Client: What surface does this minibinder cover on its target, an acyl-CoA thioester hydrolase from Burkholderiales?

The target is: MSSAPSDSKRSTPWLKTDFEFFESVTLRWADNDSYGHINNAHYYSFFDTAVDAFLLDRDYRKYLSGDRQTLVVASECRYFTQVSAPGWIRVGVRIGKIGRSSVTYDVAVFTDESDLAAAQGLFVHVCVNRETQRPVEVPADFRLAAKLT

The starting binder, 89 residues long, is: MEYLESSDIEKLPDNMVQLVLRFRDDDGNIVDFLIFVPYDPNGTEKEPLAFHFFAMDDLKFEDITLDLIFELRDELVEQFDENGLAFAR

In silico complex, binder last:
């Protein structure tokens, strides 16, 4: 399955209906920064956890193991509305783009207050050889599996 | 994209830093990236595992390429080195 294009405007929030998979995350008071909102650094952790859960849910890890591994290299986020603890969020995940050696996931944060993303962005893995840590091609069977779903 | 300059590094609570890396795109427009990354005040690691960033609104998702990410990473490493900082693992 080809993912929805990731070349859309970053200023247009995605909708909950743009995603099929969601990971629920509980927000704690300690997650707020001194301005009363979720610390930006925590969004990385939310995205990392949600992408991991997505890979487990799809049983995709079997294609990304053996003499290879994936490394998180970066995440990018844009915020539309403030999110504050306490409460919970749902993090939507879908495959956005599969490059030569990278897999980019579209990630978005939703609250109960709206069907529009409160925050959204990209989460990037690079496939590497486990021993050399140099990039290798994304496995063909992963590409095929991602295309079918 | 062409790297231009960085802001001063700002230390945040919980052993985080933030900084802005400034680039110029092919049309001559300024594009700023706000970087968030953990640091280790007692560490020696010279390269990050990963980092989180925020890009300006006028950058399309398709322009956030792996090449750009590694350019940001290289400049982040340089800035940490210049400031005597080490990355957290």
């Amino acid at each position: 399955m080809s993912s929805a294009p990731s070349d859309s405007k970053r200023s247009t929030p995605w909708l909950k209906t743009d995603f099929e998979f969601f990971e629920s995350v509980t927000l704690r008071w300690a997650d707020n920064d001194s301005y009363g909102h979720i610390n930006n650094a925590h969004y990385y952790s939310f995205f990392d956890t949600a992408v991991d859960a997505f890979l487990l849910d799809r049983d995709y890890r079997k294609y990304l193991s053996g003499d290879r591994q994936t490394l998180v290299v970066a995440s990018e986020c844009r915020y539309f509305t403030q999110v504050s603890a306490p409460g919970w969020i749902r993090v939507g995940v879908r495959i956005g783009k599969i490059g030569r050696s990278s897999v980019t996931y579209d990630v978005a944060v939703f609250t109960d207050e709206s069907d529009l993303a409160a925050a959204q962005g990209l989460f990037v893995h690079v496939c590497v050889n486990r021993e050399t840590q140099r990039p290798v091609e994304v496995p063909a069977d992963f590409r095929l599996a991602a295309k079918l779903t | 994209m062409e790297y231009l300059e960085s802001s001063d590094i700002e230390k945040l609570p919980d052993n985080m830093v933030q900084l802005v890396l400034r680039f110029r795109d092919d049309d001559g427009n300024i594009v700023d990236f706000l970087i968030f990354v953990p640091y280790d005040p007692n560490g020696t690691e010279k390269e990050p595992l990963a980092f989180h960033f925020f890009a300006m609104d006028d950058l399309k998702f398709e322009d956030i390429t792996l090449d750009l990410i590694f350019e940001l990473r290289d400049e982040l490493v340089e800035q940490f080195d210049e400031n005597g900082l080490a990355f957290a693992r």

Consultant: It lies along an exposed strand of the target, pairing backbone to backbone with target S75 and C77. It also covers the helix around target N40 to Y44, the sheet face around L122 to V126, and the loop carrying R10. All structures and outcomes here are computed, and none is measured. Each trial is compared with the parent, the best design up to that point.

Client: What happens in the first trial, I69V in the binder's helix?

Consultant: The swap is predicted to be deleterious. Binder I69 rests against target A74 and V124. Valine is one carbon shorter and may fill that space less well, but the variant has no reliable pose to confirm this.

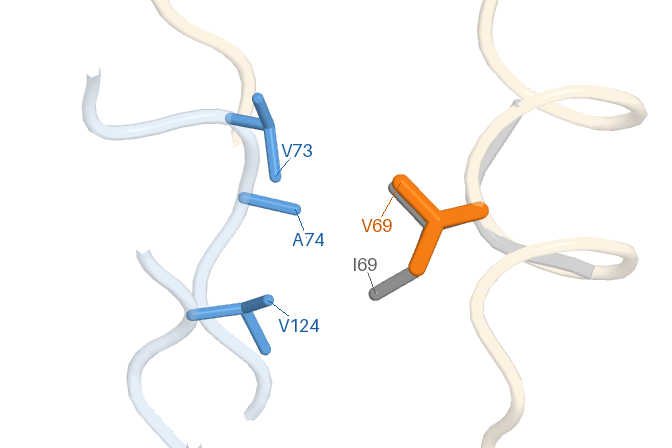
I69V laid onto the parent's pose near target A74 and V124, with the old side chain gray, the new one orange and target residues blue. Here and below, any dashes link polar atoms that lie close in one sampled model; the text counts only contacts that most of the models share.

Client: And H52R, on the binder's fifth strand?

Consultant: That variant is far less likely to bind, by the model. Binder H52 sits against target Y44 and hydrogen bonds to S75. The arginine variant cannot be placed with confidence; a long, charged side chain plausibly fits badly where a compact ring sits.

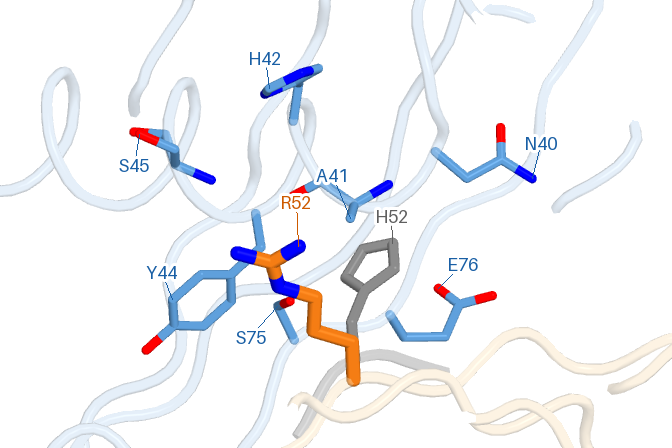
H52R laid onto the parent's pose near target N40, Y44 and S75.

Client: What about F54Q, further along that strand?

Consultant: It is expected to be a stronger binder, and it becomes the parent. Phenylalanine touches target C77 and Y79. Glutamine keeps only Y79, while the backbone of binder A55 gains a hydrogen bond to target E76. A slimmer, polar side chain may let the strand settle more closely.

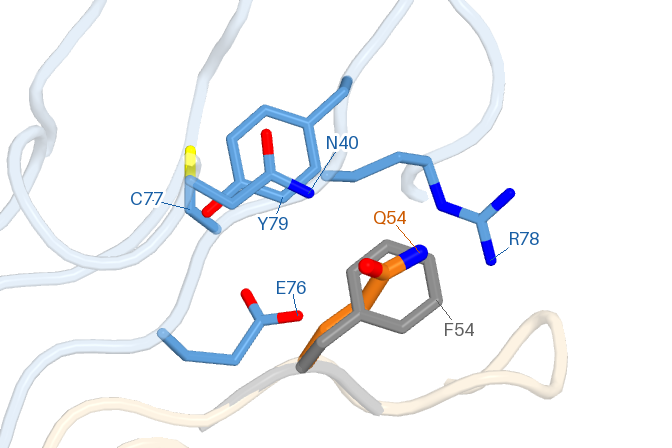
F54Q beside target C77 and Y79.

Client: How does the loop swap E62K fare?

Consultant: It is predicted to be strongly deleterious. Binder E62 lies near the like charge of target D7, and lysine removes that pairing and makes a backbone hydrogen bond to target R10. Binder H52 and D58 also gain contacts with target E76 and R78, respectively. However, binder A55 and D57 lose their backbone bonds to R10, and A55 loses its bond to E76. The rearrangement seems to cost more than the charge relief returns.

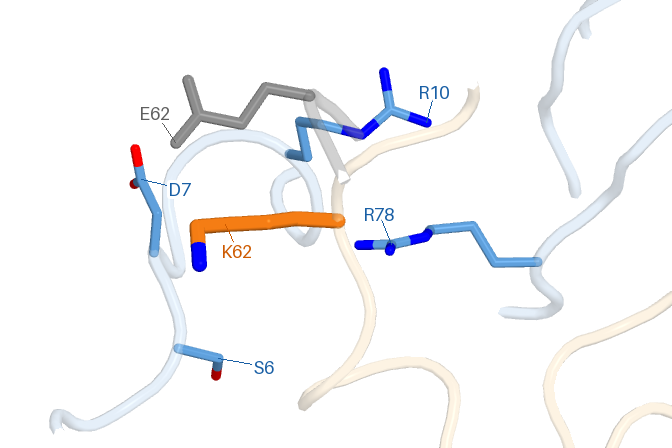
E62K near target D7 and R10, with the parent laid onto the new pose.

Client: What does V20I do in the binder's third strand?

Consultant: The prediction is neutral, and the parent stays. Neither side chain makes lasting contact with the target, which fits the lack of effect.

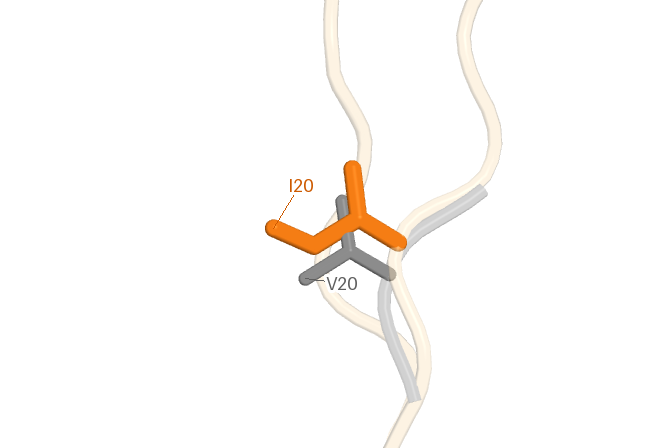
V20I, with no target residue close enough to be drawn.

Client: And F51Y, back on the fifth strand?

Consultant: A weaker binder is expected. Both rings lie against target A74, and the backbone pairing with target S75 holds. Binder H52 and I69 pick up contacts, but the hydrogen bonds from binder A55 to target E76 and from binder D57 to target R10 disappear. Accommodating the hydroxyl may shift the binder.

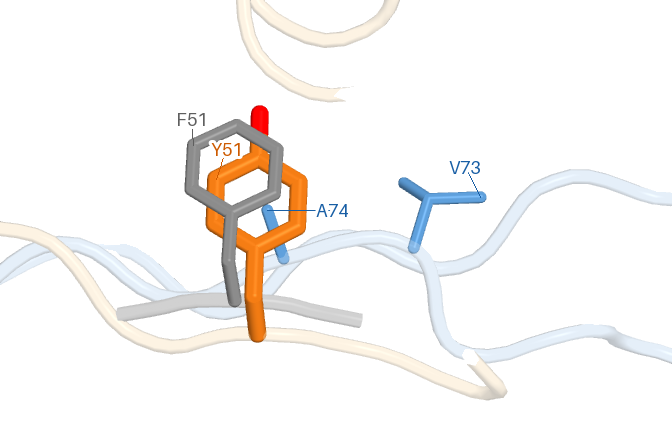
F51Y beside target V73 and A74.

Client: What about A50G, in the loop just before it?

Consultant: By the model, it is about as likely to bind as the parent, so alanine stays. Alanine meets target Y44, V72 and V73, which glycine only grazes, while binder H52 gains contact with target C77. The methyl group appears dispensable.

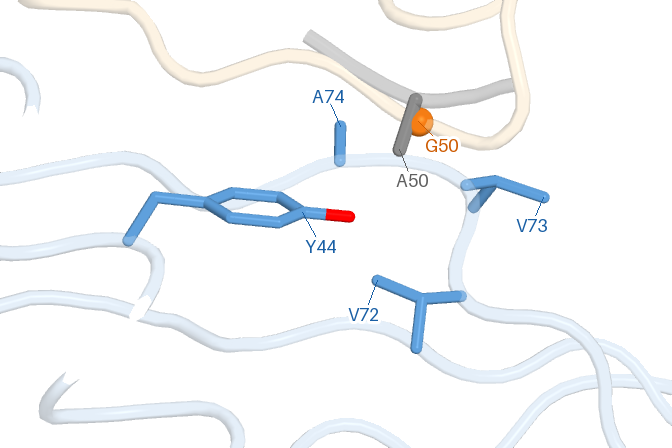
A50G near target Y44, V72 and V73.

Client: How does the trial of K60H, another loop swap, turn out?

Consultant: The model makes it less likely to bind. Lysine only brushes target S8 and R10, and histidine is similarly loose against target D7 and R78. Those contacts explain little, but binder A55 and D57 both lose their backbone bonds to R10, suggesting an indirect effect through loop shape.

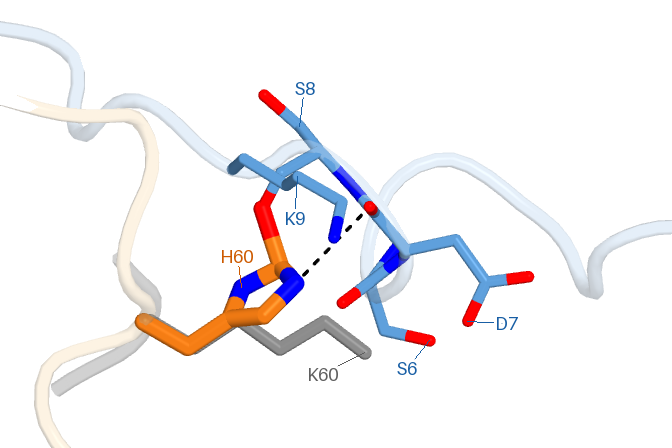
K60H near target D7, S8 and K9.

Client: And A55Y, on the fifth strand?

Consultant: This is expected to be a much weaker binder. Tyrosine lies against target E76 and R78 and hydrogen bonds to R78. In exchange, alanine's backbone bonds to target R10 and E76 go, as does the bond from binder D57 to R10. The large ring probably crowds that arrangement.

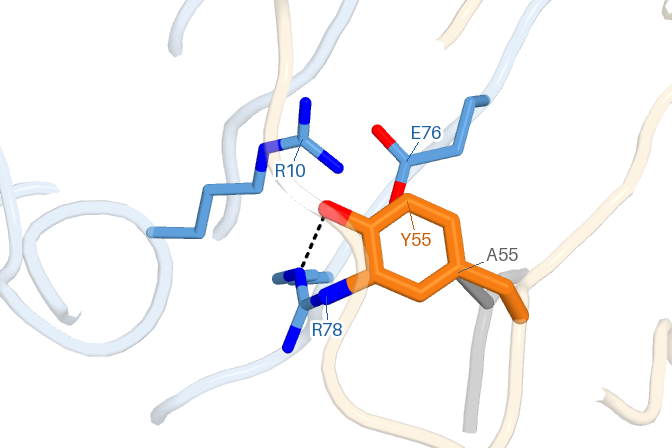
A55Y among target R10, E76 and R78.

Client: What comes of F36Y, on the binder's fourth strand?

Consultant: The swap is predicted to be beneficial, and it joins F54Q in the parent. Both rings rest on target N40 and A41, so the contacts do not explain the gain. A hydroxyl may suit this partly polar patch.

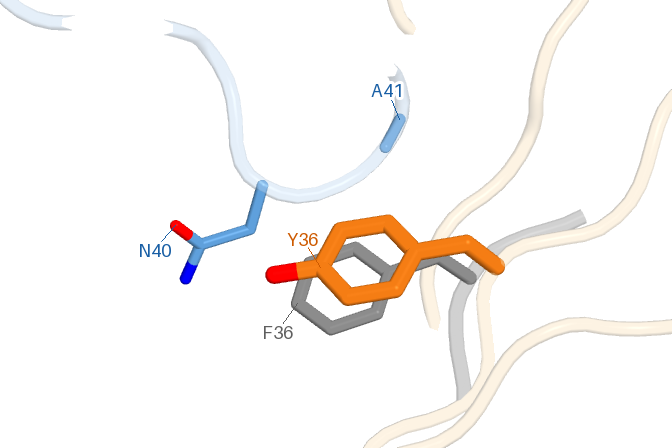
F36Y beside target N40 and A41.

Client: What about A55V on that parent?

Consultant: It is less likely to bind, by the model. Valine touches target R10 and E76 but gives up the backbone bonds to both. Binder F61 also loses target K9 and G121, and binder I64 loses R10. Taken with tyrosine, this suggests that the position needs a small side chain for its backbone to approach the target.

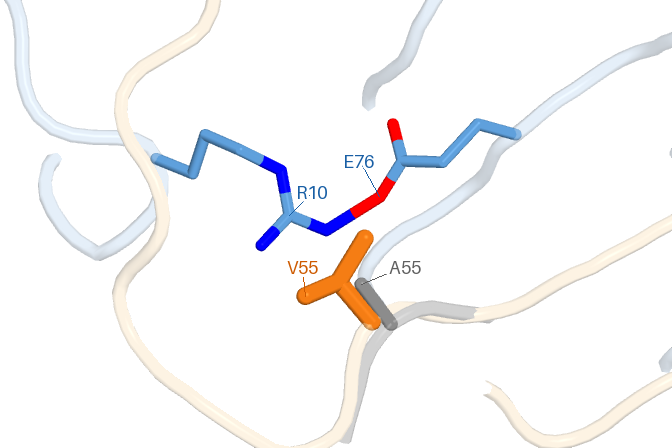
A55V beside target R10 and E76.

Client: How does the loop pair D58L/F61Y do?

Consultant: Together they are predicted to be strongly deleterious. In the parent, binder D58 hardly reaches the target, whereas F61 nestles among target K9, R10, W14, Q120, G121 and L122. Burying a hydroxyl there could be costly, but the variant has no dependable pose, and neither swap is tested alone.

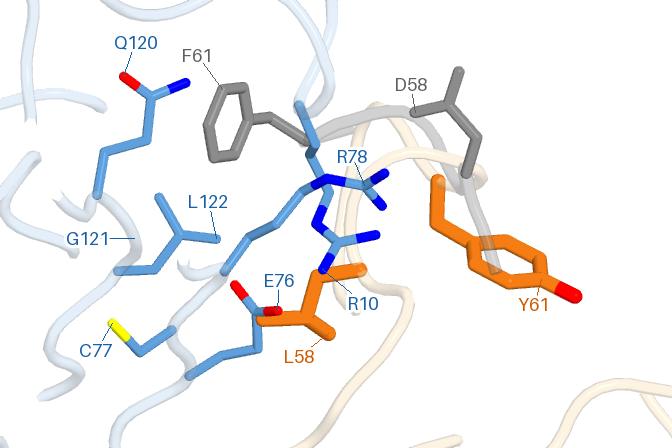
D58L/F61Y laid onto the parent's pose near target R10, R78 and L122.

Client: And M16I/Y36W, on the third and fourth strands?

Consultant: This variant is more likely to bind, by the model, and both swaps enter the parent. Binder M16 only skims target A41, while isoleucine sits against it. Tryptophan keeps tyrosine's contacts with target N40 and A41, using a broader ring. The pair may cover the helix better, though their contributions cannot be separated.

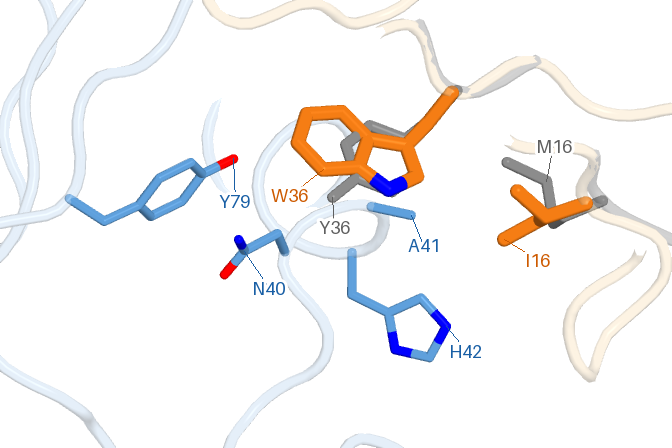
M16I/Y36W near target N40, A41 and H42.

Client: What does the loop swap L59P do?

Consultant: A much weaker binder is expected. The backbone of binder L59 hydrogen bonds to target R10, while proline merely grazes target S11 and R78. Binder A55 and D57 lose their bonds to R10 too, and A55 its bond to target E76, although binder F61 gains one to R78. Proline lacks an amide hydrogen and restricts the backbone, so it probably reshapes the loop.

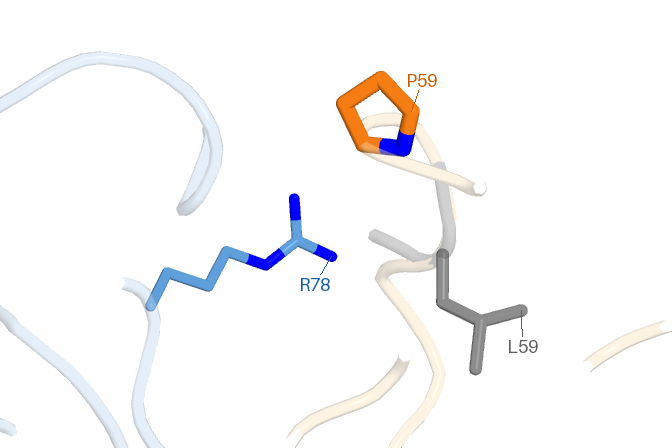
L59P near target R78, with the parent laid onto the new pose.

Client: And D14N, in an earlier binder loop?

Consultant: It is predicted to be neutral and is not kept. Aspartate and asparagine both make only glancing contact with target H42, so the charge seems to matter little.

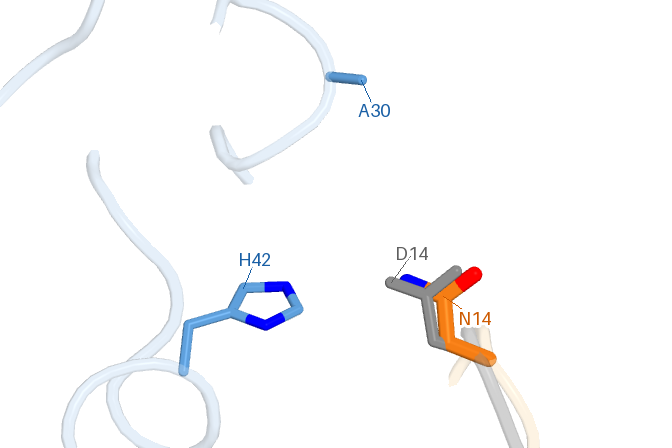
D14N near target A30 and H42.

Client: What about L12S/A50I, in the second strand and a loop?

Consultant: By the model, the pair is far less likely to bind. Binder position 12 has no persistent target contact either way, though serine could weaken the binder's own fold. Binder I50 keeps target Y44 and V72 and trades V73 for A74. Meanwhile, binder H52 loses target F47, and binder A55 loses its bond to target E76. Isoleucine may wedge the strand away, but either swap could be responsible.

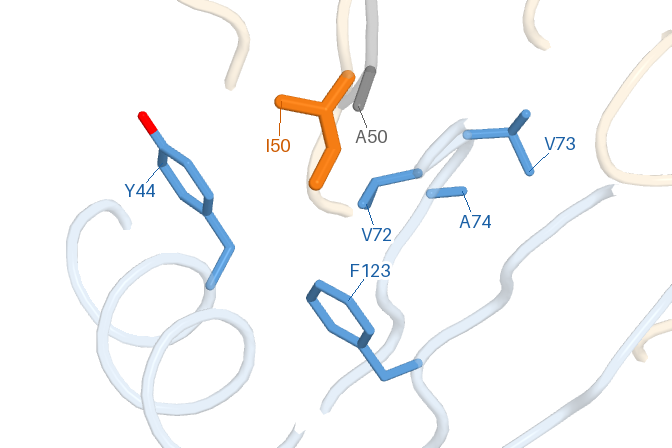
A50I near target Y44, V72, V73 and A74.

Client: Which design comes out best overall?

Consultant: The one carrying M16I/F36W/F54Q. It is expected to be a much stronger binder than the start, and its interface is predicted with confidence.

Its sequence is: MEYLESSDIEKLPDNIVQLVLRFRDDDGNIVDFLIWVPYDPNGTEKEPLAFHFQAMDDLKFEDITLDLIFELRDELVEQFDENGLAFAR

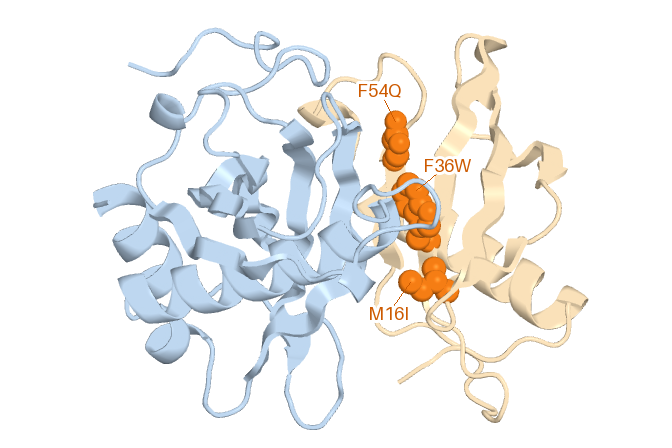
The final complex, with the target pale blue, the binder pale orange and the side chains that differ from the start as orange spheres.

Client: So what does this target want from a binder?

Consultant: The predictions favor a strand that pairs with target S75 and C77 through binder F51 and F53, with phenylalanine preferred to tyrosine at 51. Between them, compact H52 meets target Y43, Y44 and F47 and hydrogen bonds to N40, S75 and Y79. Glutamine is favored over phenylalanine at binder 54, and small alanine at 55.

On the target's helix, the favored combination is binder I16 with the broad ring of W36. On its sheet, the best design keeps hydrophobic F61, I64, L66 and I69, although only I69 is probed alone.

The predictions also favor preserving the backbone hydrogen bonds from binder A55, D57 and L59 to target R10, since variants that lose any of them fare worse, even with new contacts elsewhere. In the binder, they argue against bulk at 55, arginine at 52, valine at 69, and loop swaps such as L59P, K60H and E62K that disturb the hold on target R10.